The starting design is a helical minibinder of 94 residues that sits against its target, the head-tail adaptor protein of an Omnitrophica bacterium, mainly through its third and fourth helices.

Starting design: SKEEEIKKFLIKELLKFLRKILPDLSAEKAEEILEALAKKYENADEVLERAYDVFLLMINNSKYSKEEKMKKMDELEAKYYKLRKAVEKMKKNQ

Target: MAVQELLMDIGSLRHQVRLETPTTTADGEGGYTTTWALLGVVYAAIEPATQRSLERLVANAVSSDASHVVTVRYLDGVTTKTRVLFLGRVLNVVGIQNVEERNEILRLACTEQVS

On the binder's helix 3, Y52 lies against target F86 and L87, D53 hydrogen-bonds to target H15, and L56 rests on the target's strands. On helix 4, M73 covers target R18, L38 and V41, D74 forms a salt bridge with that arginine, and E77 hydrogen-bonds to the backbone of target G88. Residues belong to the binder unless identified as the target's.

Every structure and binding effect described here is computed, not measured. Each design is made from the best one so far, called the reference, and compared with it.

## Design 1

After Y52E and N60E, does the binder bind the target more or less avidly?

Prediction: Far less avidly, it seems. On helix 3, Y52 packs against target F86 and L87 and hydrogen-bonds to the latter's backbone, while N60 touches target V41. The variant has no reliable pose. Glutamates probably suit these nonpolar surfaces poorly, though their separate effects are unknown. The starting design remains the reference.

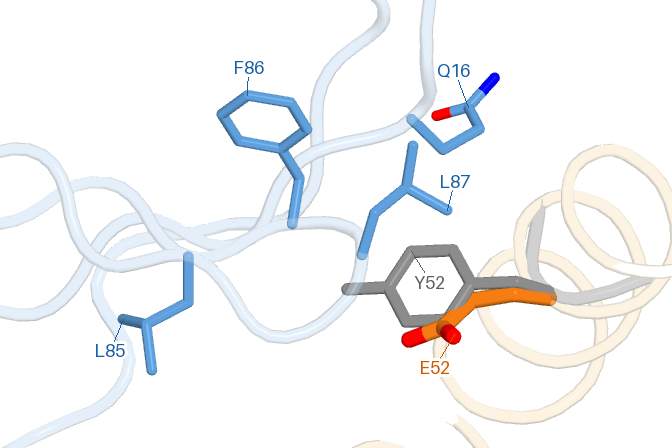
Y52E beside target Q16, F86 and L87, with the old side chain gray, the new one orange and target residues blue. These views use one predicted model apiece and draw its polar contacts as dashes; the discussion ignores those that don't recur across predictions.

## Design 2

What is the expected binding outcome of M73L with E77L, relative to the reference?

Prediction: Likely greatly impaired. On helix 4, M73 spans target R18, L38 and V41, and E77 bonds to the backbone of target G88. The variant cannot be placed with confidence. Branched leucine may fit less well than flexible methionine, and its side chain cannot hydrogen-bond as glutamate does. Neither substitution is kept.

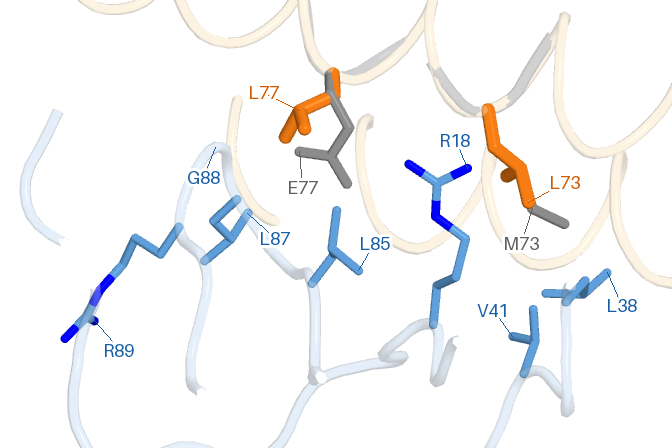
M73L and E77L with target R18, L38, V41 and G88.

## Design 3

For the E49Q variant, in which direction, if any, does binding change?

Prediction: No clear directional change. Glutamate and glutamine both lean on target L87 from helix 3, suggesting that this contact does not need a charge. Elsewhere, D53 stops packing against target H15, at no evident cost. The reference stays as it is.

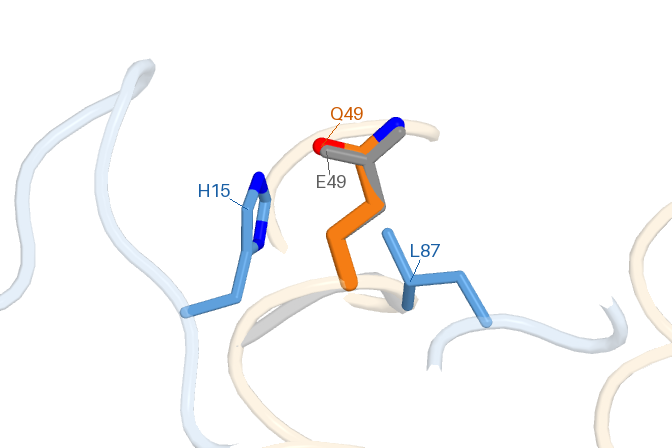
E49Q beside target H15 and L87.

## Design 4

With L56E and E77V, does the binder hold the target more or less avidly?

Prediction: Much less avidly, it seems. L56 on helix 3 nestles against target Q16, V17 and V41, and E77 on helix 4 reaches the backbone of target G88. No dependable complex emerges for the variant. Burying a charge at position 56 could be costly, as could losing the hydrogen bond at 77. Both substitutions are dropped.

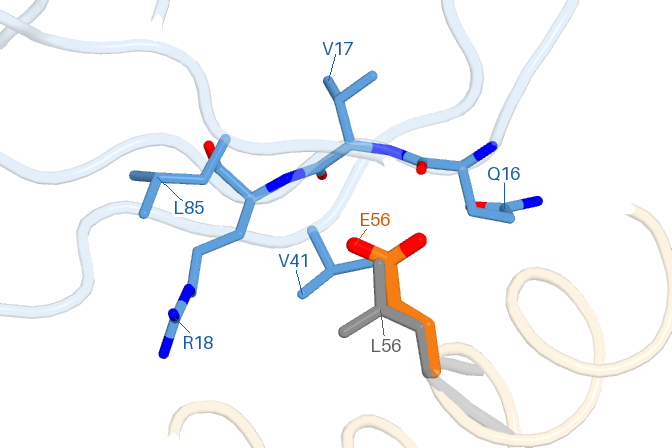
L56E among target Q16, V17 and V41.

## Design 5

How are D53A and E77S together expected to affect binding relative to the reference?

Prediction: Binding is likely severely impaired. D53 on helix 3 touches and hydrogen-bonds to target H15, while E77 bonds to target G88. Alanine's side chain cannot hydrogen-bond, and serine may be too short to reach, but the variant's placement is too uncertain to show which matters. The reference is unchanged.

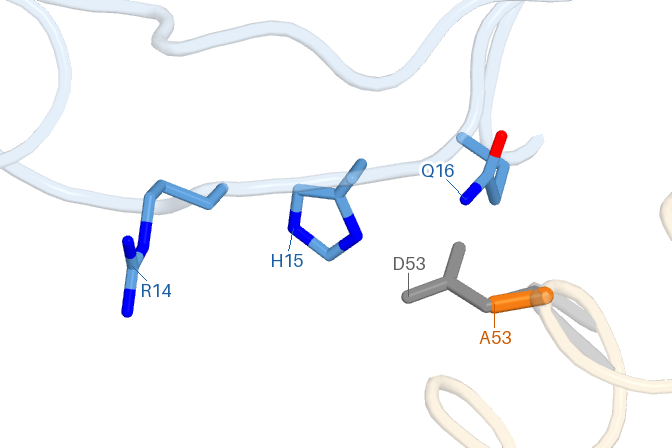
D53A near target R14, H15 and Q16.

## Design 6

For the Y81K variant, which way, if at all, does binding move?

Prediction: Upward; binding improves. Y81 on helix 4 has no steady contact with the target, whereas K81 packs against target G88. The slender, flexible lysine may approach this loop more easily than a bulky ring. Y81K is carried forward in the new reference.

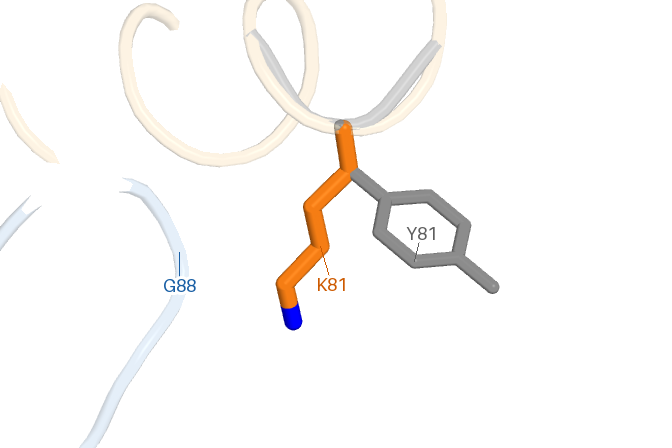
Y81K beside target G88.

## Design 7

After Y41F and D53A, is the target bound more or less avidly?

Prediction: More avidly, it seems. Y41, in a binder loop, hydrogen-bonds to the backbone of target L7, while F41 makes no lasting contact. On helix 3, A53 still packs against target Q16 but gives up the aspartate's bond to that backbone and its contact with target H15. R50 also loses its hydrogen bond to that histidine.

These losses do not explain the gain. Because D53A is tolerated here, E77S looks the likelier problem in design 5, although the backgrounds differ. Y41F and D53A both join the reference.

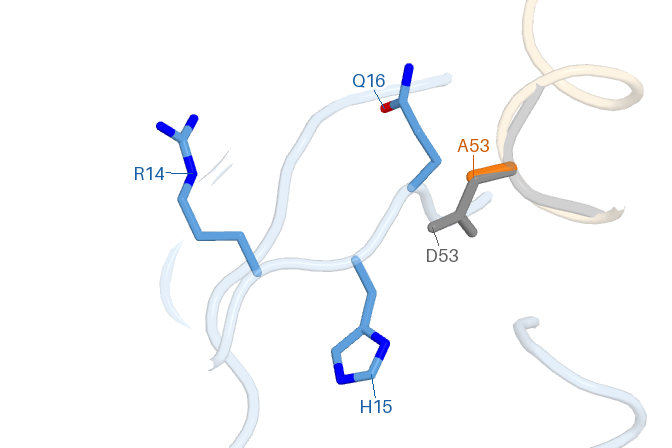
D53A alongside target R14, H15 and Q16.

## Design 8

What binding outcome is expected for E49Q on this reference?

Prediction: Likely comparable to the reference. Position 49 again touches target L87 with either side chain, which fits the similar size and shape of the acid and its amide. The substitution is not adopted.

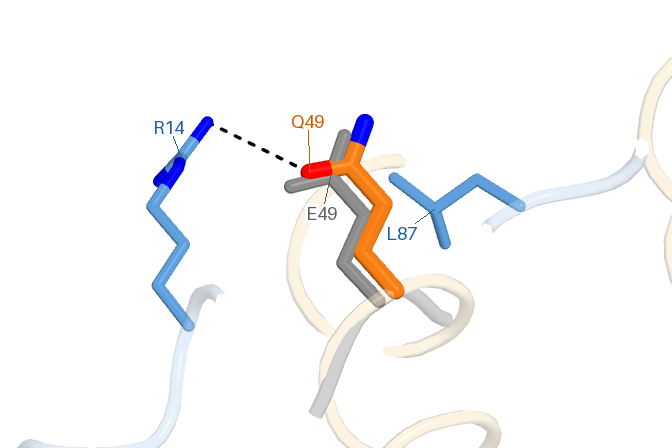
E49Q with target R14 and L87.

## Design 9

For the variant with Y52R and V54A, what is the direction of any change in binding?

Prediction: Steeply downward. On helix 3, Y52 lies against target F86 and L87 and bonds to the latter's backbone, while V54 touches target L6. The variant finds no convincing pose. Replacing a ring with a charged group and shortening the valine could each remove useful nonpolar packing. Neither is retained.

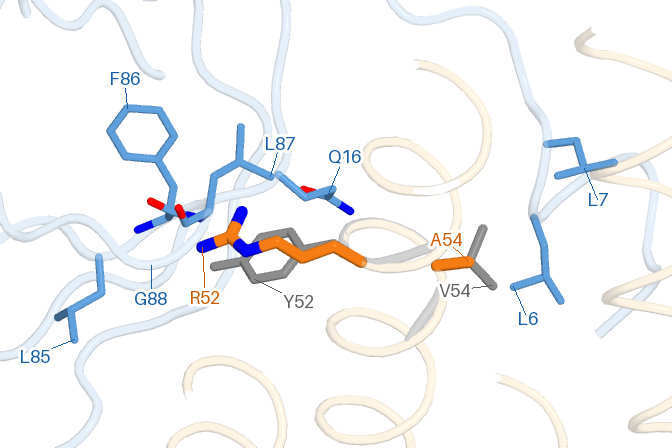
Y52R and V54A with target L6, L7, F86 and L87.

## Design 10

After M73F and Y80F, does the binder bind more or less avidly?

Prediction: More avidly, it seems. On helix 4, F73 keeps the methionine's contacts with target R18 and V41 but not L38, and F80 rests on target L87 as the tyrosine does. E77 gains a salt bridge with target R18 and packing against target G88. The Y52 hydrogen bond moves from the backbone of target L87 to that of L85, while E32 leaves target V3 and E49 eases off target L87.

The interface may be settling into a better fit, but neither substitution can be credited alone. Both enter the reference.

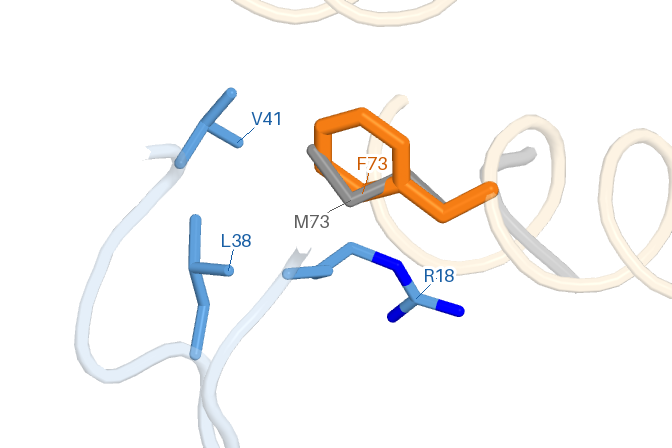
M73F beside target R18, L38 and V41.

## Design 11

Relative to the reference, what is expected of binding with L48M and M70R?

Prediction: Likely greatly impaired. L48 on helix 3 only grazes target L87, and M70 on helix 4 brushes target R18, E20, W36 and L38. Such light contacts hardly explain the loss, and the variant has no trustworthy pose. An arginine at 70 might crowd or repel target R18, but that is conjecture. The reference stands.

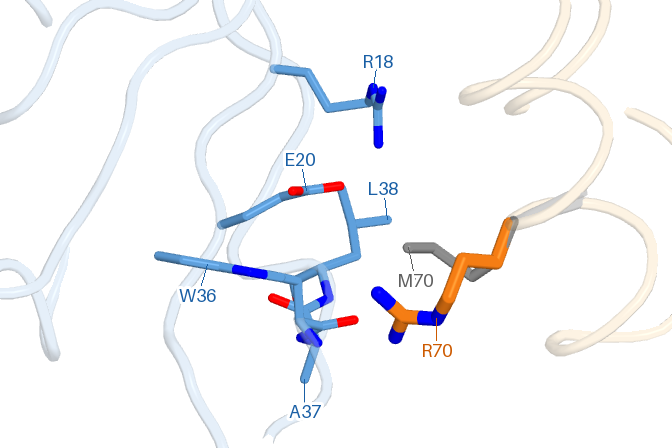
M70R near target R18, E20, W36 and L38.

## Design 12

For Y52R alone, which way does binding shift, if it shifts?

Prediction: Downward; binding deteriorates sharply. Y52 bonds to the backbone of target L85 and packs against target F86 and L87, whereas the arginine variant cannot be reliably positioned. Tyrosine probably suits this site by combining a flat nonpolar face with hydrogen bonding. Y52R could therefore account for design 9 without V54A, and it is discarded.

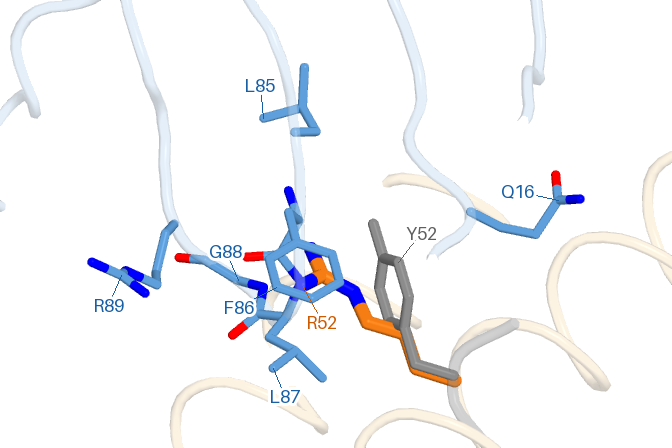
Y52R among target L85, F86 and L87.

## Design 13

With A36V and E77D, is the target held more or less avidly?

Prediction: More avidly, it seems. On helix 2, A36 merely skims target L7 and I10, while the larger V36 packs against V3 and L7 of the target's N-terminal helix. D77 preserves the glutamate's salt bridge with target R18 and its hydrogen bond and packing with target G88, but loses contact with target L85. Elsewhere, L37 and V54 meet target L7, and R50 forms a salt bridge with target D9.

Fuller nonpolar packing is a plausible cause, though the shorter acid may also help. Both substitutions pass into the reference.

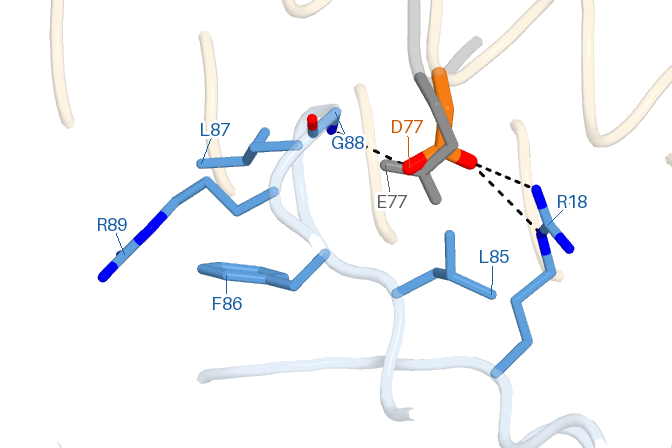
E77D with target R18, L85 and G88.

## Design 14

What is the expected binding outcome of R19N with E49Q?

Prediction: Likely comparable to the reference. Position 19 on helix 1 has no stable target contact before or after, and either residue at 49 only brushes target H15, F86 and L87. The salt bridge from R50 to target D9 disappears, as does the packing of V54 on target L7 and M58 on target L6, with little apparent effect. Neither substitution is kept.

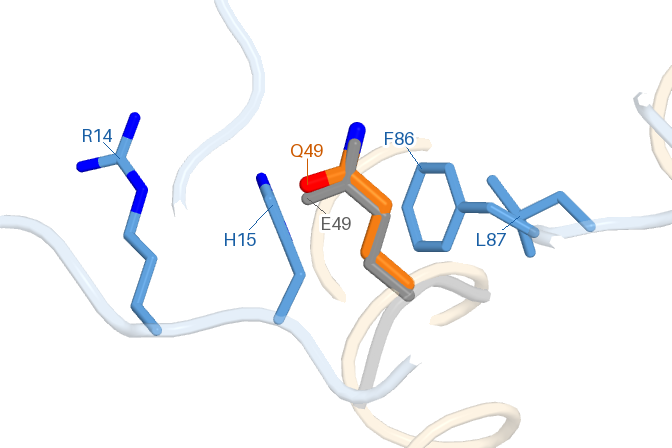
E49Q near target H15, F86 and L87.

## Design 15

For the variant with F73I and F80L, in which direction does any change in binding run?

Prediction: Downward, by a large margin. F73 lies against target R18 and L38, with a backbone hydrogen bond to the arginine, and F80 covers target L87. No credible arrangement emerges for the variant. Smaller, branched side chains may fail to replace the broad rings on helix 4, though either position could be responsible. Both phenylalanines stay.

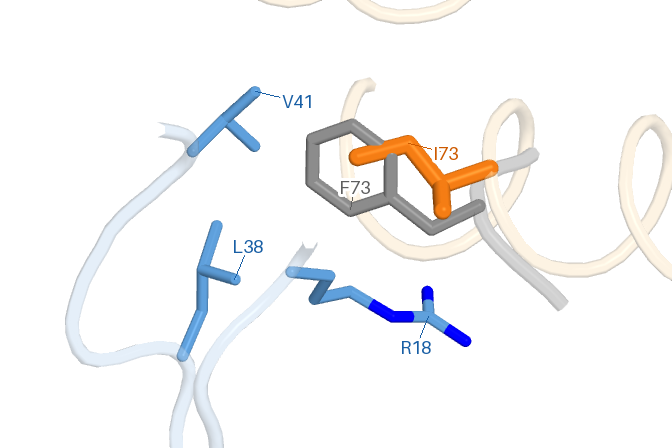
F73I beside target R18, L38 and V41.

## Design 16

After I33M, does the binder bind the target more or less avidly?

Prediction: Apparently neither; binding looks about unchanged. I33 on helix 2 touches target V3, and the longer methionine also reaches target L7. F41 gains contact with target I10, but V54 leaves target L7 and R50 loses its salt bridge with target D9. The gains and losses may offset each other, and the reference keeps I33.

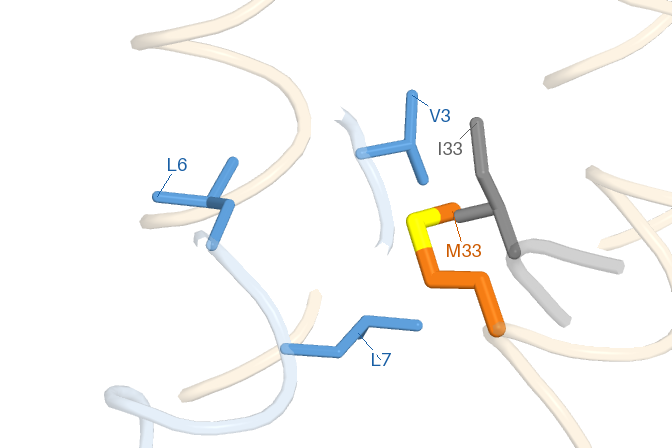
I33M with target V3, L6 and L7.

## The best design overall

Design 13 is the best, with predicted binding far better than that of the starting design. It carries A36V, Y41F, D53A, M73F, E77D, Y80F and Y81K.

Final design: SKEEEIKKFLIKELLKFLRKILPDLSAEKAEEILEVLAKKFENADEVLERAYAVFLLMINNSKYSKEEKMKKFDELDAKFKKLRKAVEKMKKNQ

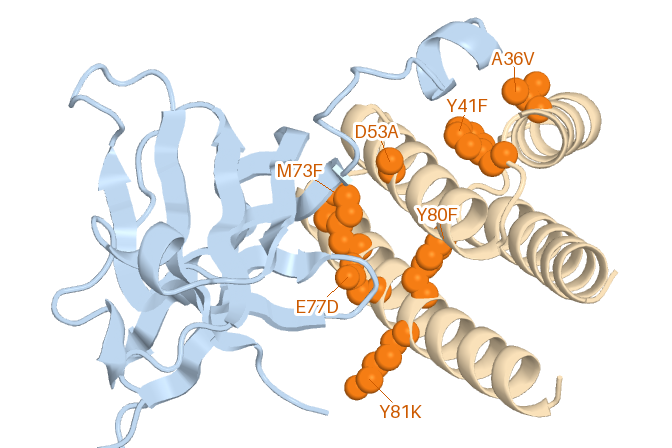
The whole final complex, with the target pale blue, the binder pale orange and side chains that differ from the start as orange spheres.

## What this target wants from a binder

Around target L85 to G88, the predictions favor aromatic packing combined with hydrogen bonds to the backbone. Y52 supplies both and has the clearest evidence, while F80 covers target L87 and R84 bonds to its backbone. Lysine is preferred to tyrosine at 81.

Across the target's strands, the favored design places nonpolar L56, M70 and F73, with acidic D74 and D77 pairing with target R18. Position 77 accepts aspartate or glutamate, either of which also bonds to target G88. The target's N-terminal helix is met by hydrophobic I33, V36, L37, V54 and M58. Alanine suffices at 53, and position 49 takes glutamate or glutamine about equally well.

The predictions argue most directly against arginine at 52. Paired substitutions also warn, with less certainty about each position, against glutamate at 52, 56 or 60, arginine at 70, branched aliphatic residues at 73 or 80, and losing the acid at 77.